# A minibinder for the Enterococcus protease Prp

The target was Prp, a ribosomal processing cysteine protease from Enterococcus. The site was a largely helical surface, with small and hydrophobic residues bordered by polar side chains and loops.

Target sequence: MIKAIFKKSNNSFIEYEVTGHAHYAESGKDIVCAGVSTLFITITNQLLCKSYVKLHDQRVSILNPNEIDNGLVEALLCGLYDIQQNYPDHVLVEVVEVGNMIDANKVTVGTINLGYD

Starting minibinder, 72 residues: GKRHKEVLGTVNLTLEEIKALIKIFSRRRRKYGHNAESYGIVLSALYRLEREAEAAPDGIAPLSLVKIVEEN

All structures and binding outcomes here were computed, and none was measured in an assay.

At the start, the binder's first helix lay across target Ile31, Ala34, Gly35 and Leu39 and reached Asp82. Its second strand ran along the target helix bearing Thr38 and Ile41, using its backbone to hydrogen-bond with target Asn45. Each candidate carried one substitution and was compared with the working design, the best up to that point.

## The second helix and the loop before it

Y32N replaced a binder loop tyrosine that grazed target Asp82. Predicted binding was unchanged, so the tyrosine stayed. Asn32 hydrogen-bonded to Asp82, but binder Arg28 lost its salt bridge to the same carboxylate, suggesting an even trade.

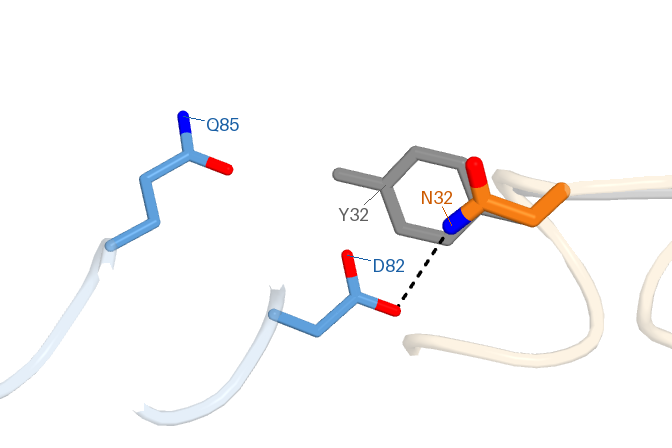
Y32N beside target Asp82 and Gln85, with the old side chain in gray, the new one in orange and target residues in blue. Only one of the repeated predictions is pictured each time, with dashes for its possible hydrogen bonds; the discussion ignores those that don't recur across predictions.

S38A removed the hydroxyl from a second-helix serine that brushed target Ala75. The predicted effect was neutral, and the substitution was dropped. The alanine settled against Ala75 and binder Asn12 gained a backbone hydrogen bond to target Ser27, apparently with little benefit.

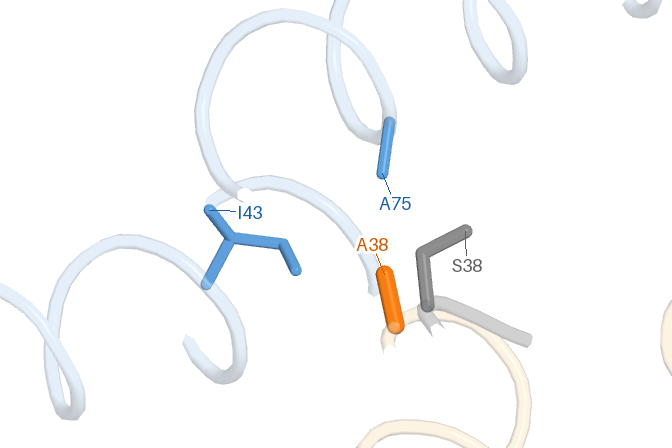
S38A with target Ile43 and Ala75.

Farther along that helix, L46F enlarged a leucine resting on target Thr38. The calculation had no preference, and leucine remained. The ring also rested on Thr38. Binder Leu13 and Phe25 gained contacts while binder Leu63 lost target Thr42, so the extra bulk may simply have redistributed the packing.

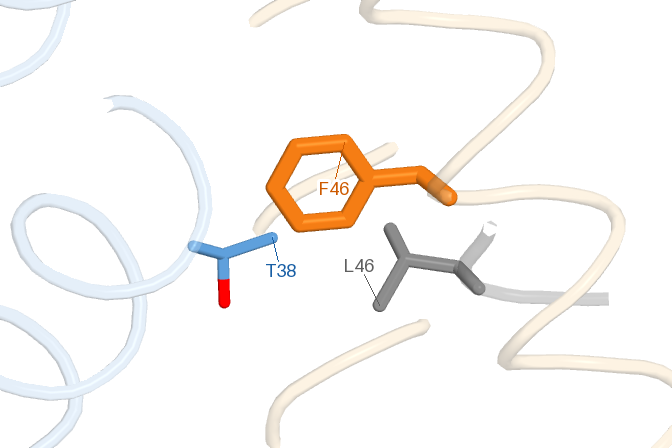
L46F next to target Thr38.

## Around target Ala34

E17M changed a first-helix glutamate that only skimmed target Asp30, Ile31 and Ala34. Predicted binding stayed level, and methionine was not adopted. It lay against all three residues and target Lys29, so the added contacts did not explain the result.

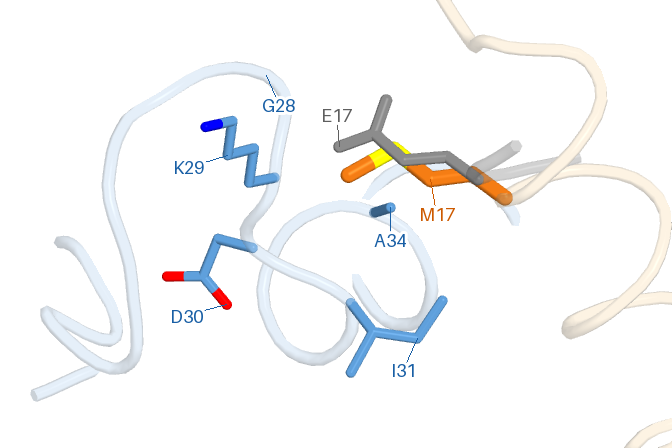
E17M with target Gly28 through Ile31, and Ala34.

L13N put an amide in place of the first-strand leucine that covered target Ala34. The modelled interface deteriorated, and the candidate was discarded. Asn13 hydrogen-bonded to target Thr38, while binder His34 and Asn35 gained bonds to target Glu74 and Gly71, respectively. Polar groups must shed water to pair up, and these bonds probably could not repay the lost hydrophobic packing.

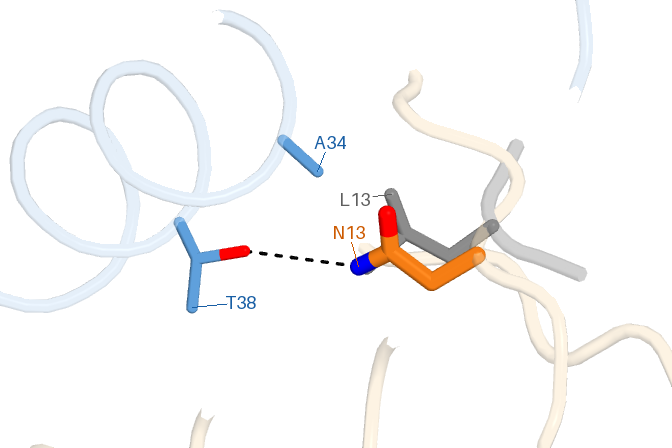
L13N with target Ala34 and Thr38.

## The binder's strands and the neighboring target surface

S64D introduced a charge at a second-strand serine whose backbone bonded to target Asn45. Predicted binding was unaffected, and serine was retained. The bond persisted with aspartate, as suits a main-chain interaction.

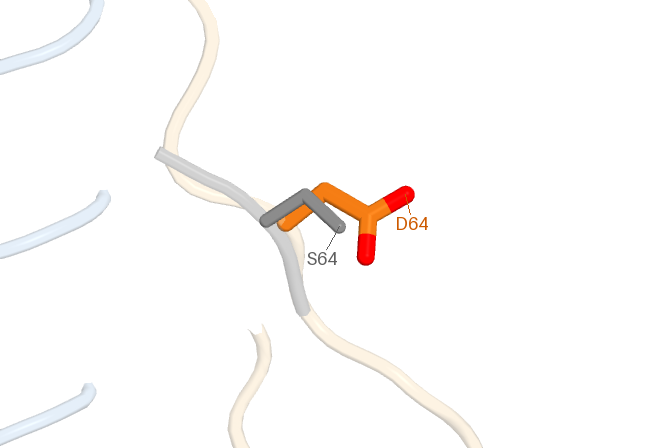
S64D, with no target residue near enough to draw.

S64L placed a hydrophobic side chain on that same Asn45-bonded backbone. The modelled interface was about as good as before, leaving the working design in place. The bond survived again, and together the two candidates suggested that this side chain mattered little.

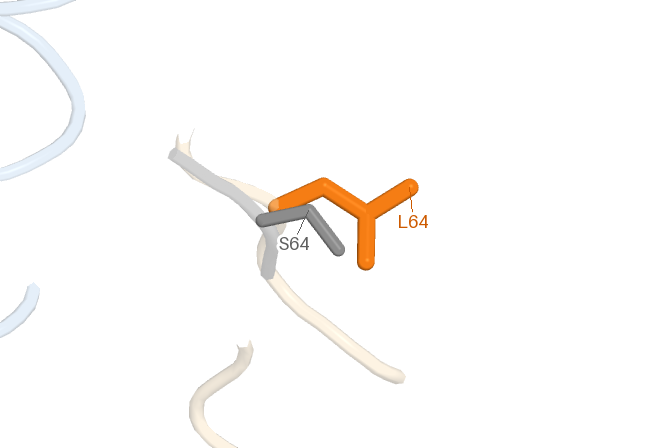
S64L, with no target residue in drawing range.

K5P replaced a first-strand lysine that had no lasting contact with the target. It was neither favored nor disfavored by the calculation and was set aside. Proline also stayed clear of the target. Binder Thr14 and Glu17 picked up contacts with target Gly28 and Lys29, to no evident advantage.

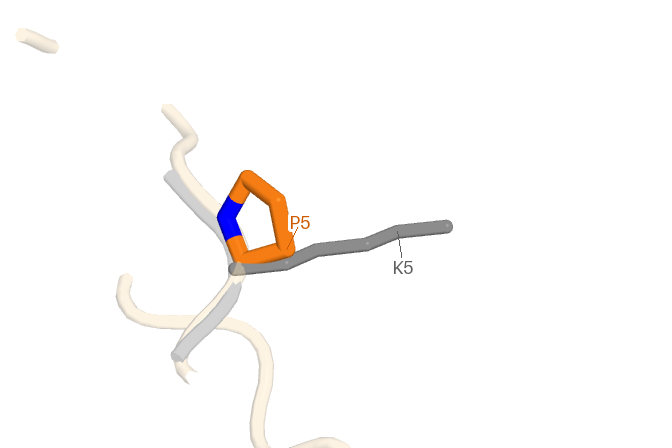
K5P, with no target residue close enough to show.

I68W enlarged a second-strand isoleucine that lacked a steady target partner. Predicted binding was unchanged, so isoleucine stayed. The tryptophan only grazed target Cys49, probably burying too little surface to matter.

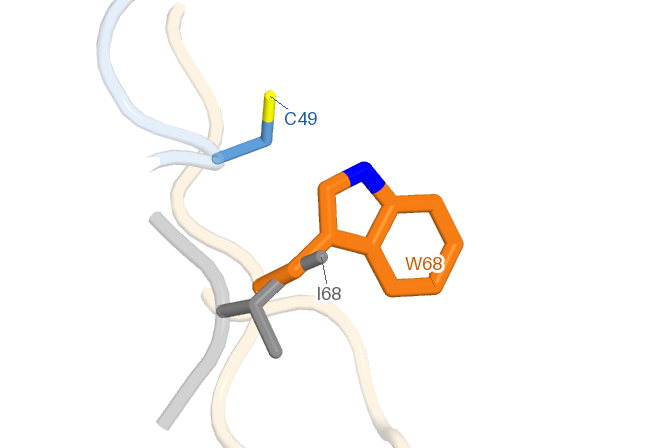
I68W near target Cys49.

L63S shortened the second-strand leucine nestled against target Thr38, Ile41 and Thr42. This candidate was expected to be a weaker binder and was rejected. Serine kept just a glancing contact with Ile41. Isoleucine and the threonine methyl groups offer a nonpolar seat, which a small polar residue likely left unfilled.

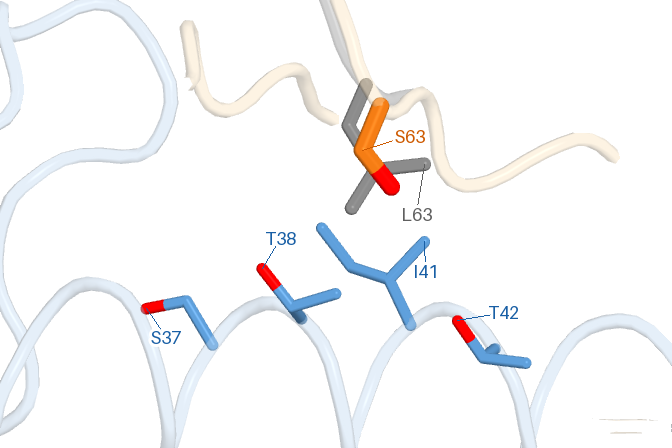
L63S facing target Ser37, Thr38, Ile41 and Thr42.

## The target's loops and adjoining helices

E17I put a branched hydrophobe in place of the binder glutamate that lightly touched target Asp30, Ile31 and Ala34. The predicted effect was neutral, and glutamate remained. Isoleucine leaned on target Lys29, and binder Tyr32 moved against target Asp82. As with methionine, nonpolar contact near this charged loop seemed to offer little.

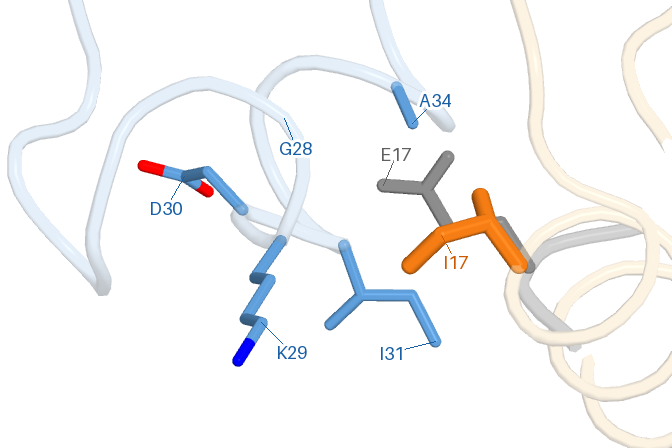
E17I beside target Lys29, Asp30, Ile31 and Ala34.

G9E gave a side chain to a first-strand glycine with no persistent target contact. Predicted binding improved, and this became the working design. Glu9 hydrogen-bonded to target Gln58, while binder Ala20 gained packing with target Ile31, and binder Phe25 with target Gly79 and Ile83. The new polar reach may have helped, as may a steadier strand once the flexible glycine was gone.

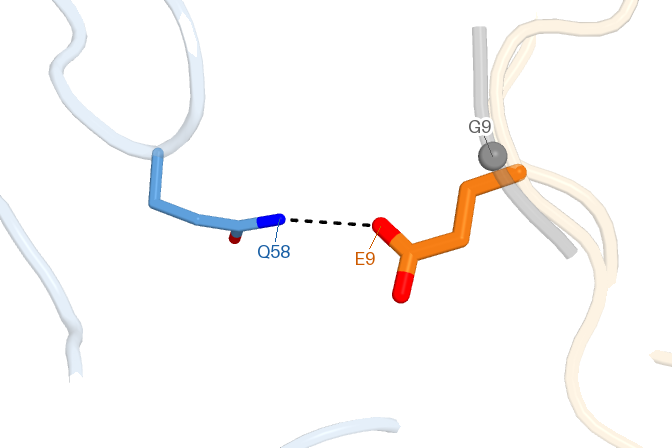
G9E with target Gln58.

On that background, L13Y exchanged the binder leucine over target Ala34 for a larger aromatic residue. Predicted binding was reduced, so leucine was kept. Tyrosine still covered Ala34 and added hydrogen bonds to target Thr38, and binder Arg28 bonded to the backbone of target Cys78. However, binder Phe25 lost target Gly79 and Ile83, and binder Ser38 lost target Leu72. Both substitutions at this position bonded to Thr38 yet fared worse, suggesting that leucine's nonpolar fit mattered more.

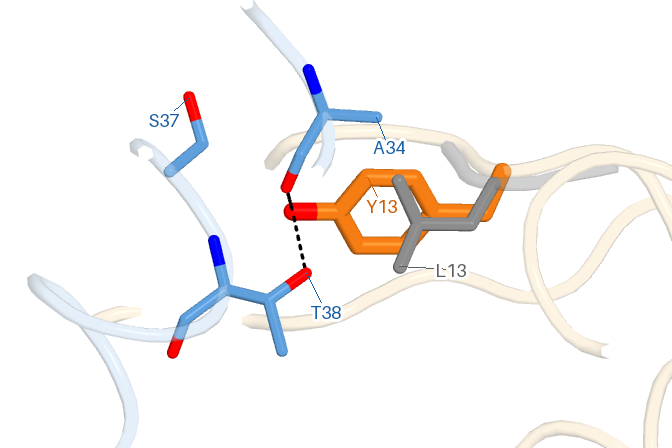
L13Y among target Ala34, Ser37 and Thr38.

## The binder's helical face

S38A was tried in the Glu9 design, where the binder serine lay against target Leu72. The modelled interface held level, and alanine was not carried forward. It kept the Leu72 contact. Binder Asn35 and Tyr39 engaged target Ala75, perhaps offsetting the loss of the packing that binder Ala20 and Phe25 had gained with G9E.

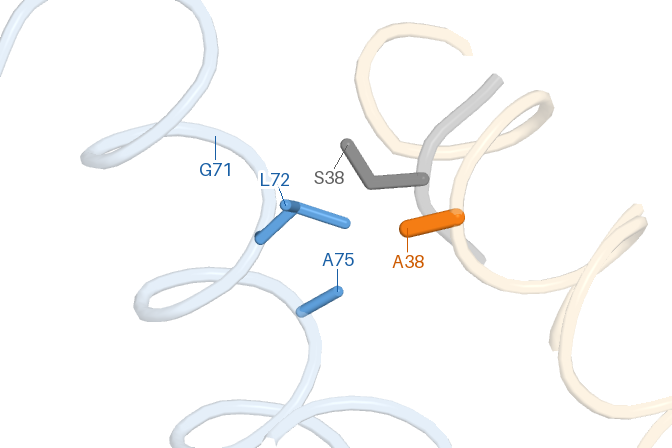
S38A with target Gly71, Leu72 and Ala75.

E17Q neutralized the binder glutamate, which by then rested on target Gly28, Ile31 and Ala34. The calculation disfavored it, and the working design stood. Glutamine touched Gly28 and bonded to its backbone but gave up the other two, while binder Phe25 lost target Gly79. Lost packing seemed a likelier cause than lost charge, since uncharged methionine and isoleucine had been tolerated, although on the earlier background.

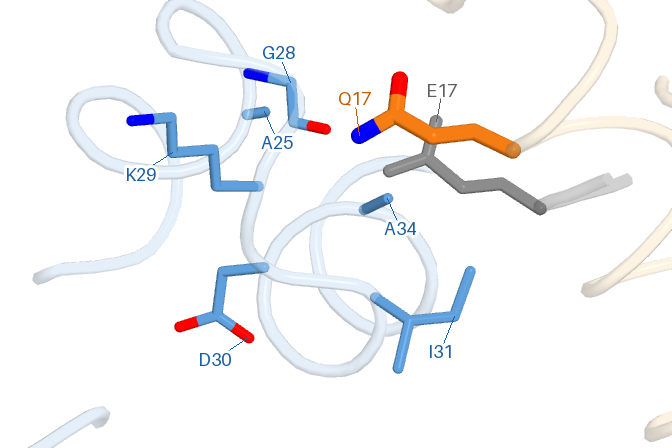
E17Q with target residues including Gly28, Ile31 and Ala34.

R28M replaced a first-helix arginine that lay against target Asp82, formed a salt bridge with it and hydrogen-bonded to target Gln85. The predicted effect was positive, and Met28 joined Glu9 in the working design. Methionine fitted against target Gly79, Asp82 and Ile83. Binder Phe25 shifted from target Gly79 toward Gly35 and Thr38, binder Glu9 bonded to target His21, and binder Glu17 and Ala20 lost some packing. A glycine leaves a shallow hollow on a helix, and covering this one and the nearby isoleucine was plausibly worth more than polar bonds that compete with water.

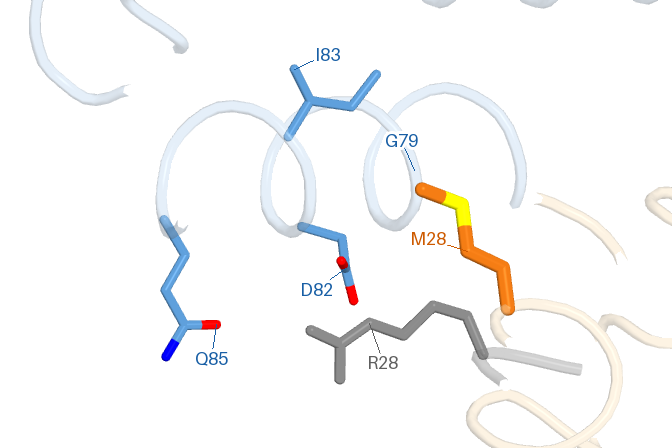
R28M against target Gly79, Asp82, Ile83 and Gln85.

F25T removed the first-helix ring that spanned target Gly35, Thr38 and Leu39. Predicted binding was about the same, and phenylalanine stayed. Threonine made no stable target contact, and binder Leu65 lost target Leu48. Binder Met28 and Val42 both reached target Leu39, however, and Val42 also met target Ile43, so neighbors may have compensated for the ring.

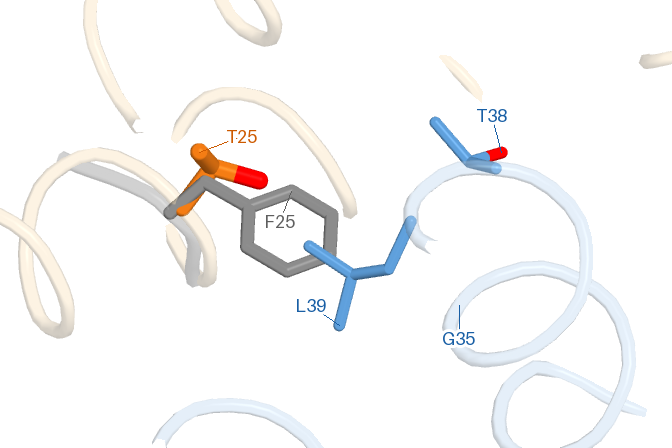
F25T opposite target Gly35, Thr38 and Leu39.

## The interface as a whole

The best design carried G9E and R28M. It was expected to be a far stronger binder than the start, and its interface was predicted with confidence.

Final sequence: GKRHKEVLETVNLTLEEIKALIKIFSRMRRKYGHNAESYGIVLSALYRLEREAEAAPDGIAPLSLVKIVEEN

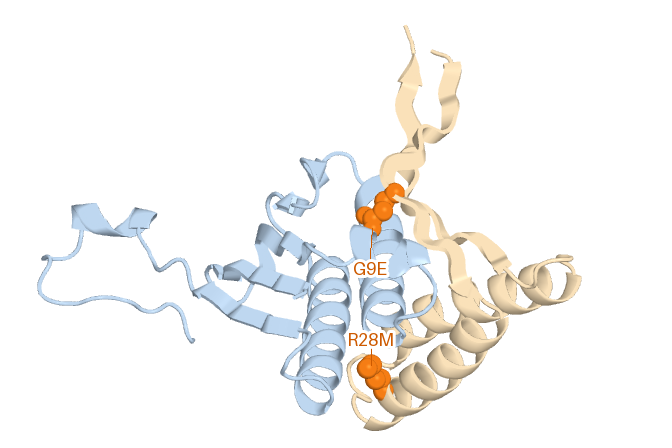
The final complex, with the target in pale blue, the binder in pale orange and the substituted Glu9 and Met28 side chains as orange spheres.

The predictions favored nonpolar cover for the target helix running from Ala34 to Thr42, particularly by binder Leu13 and Leu63. Binder Val11, Leu21 and Leu65 extended that packing, though they were never varied. The backbone at binder positions 64 and 66 held target Asn45, with position 64 accepting quite different side chains. Toward the edges, the calculation preferred glutamate at binder position 9, within reach of target His21 or Gln58, and a flexible hydrophobic methionine at binder position 28, over target Gly79 and Ile83.

The predictions argued against asparagine or tyrosine at binder position 13, a small polar residue at 63, and glutamine at 17. Extra bulk at binder positions 46 and 68 brought no predicted gain, and new hydrogen bonds were generally a poor exchange when existing packing was lost.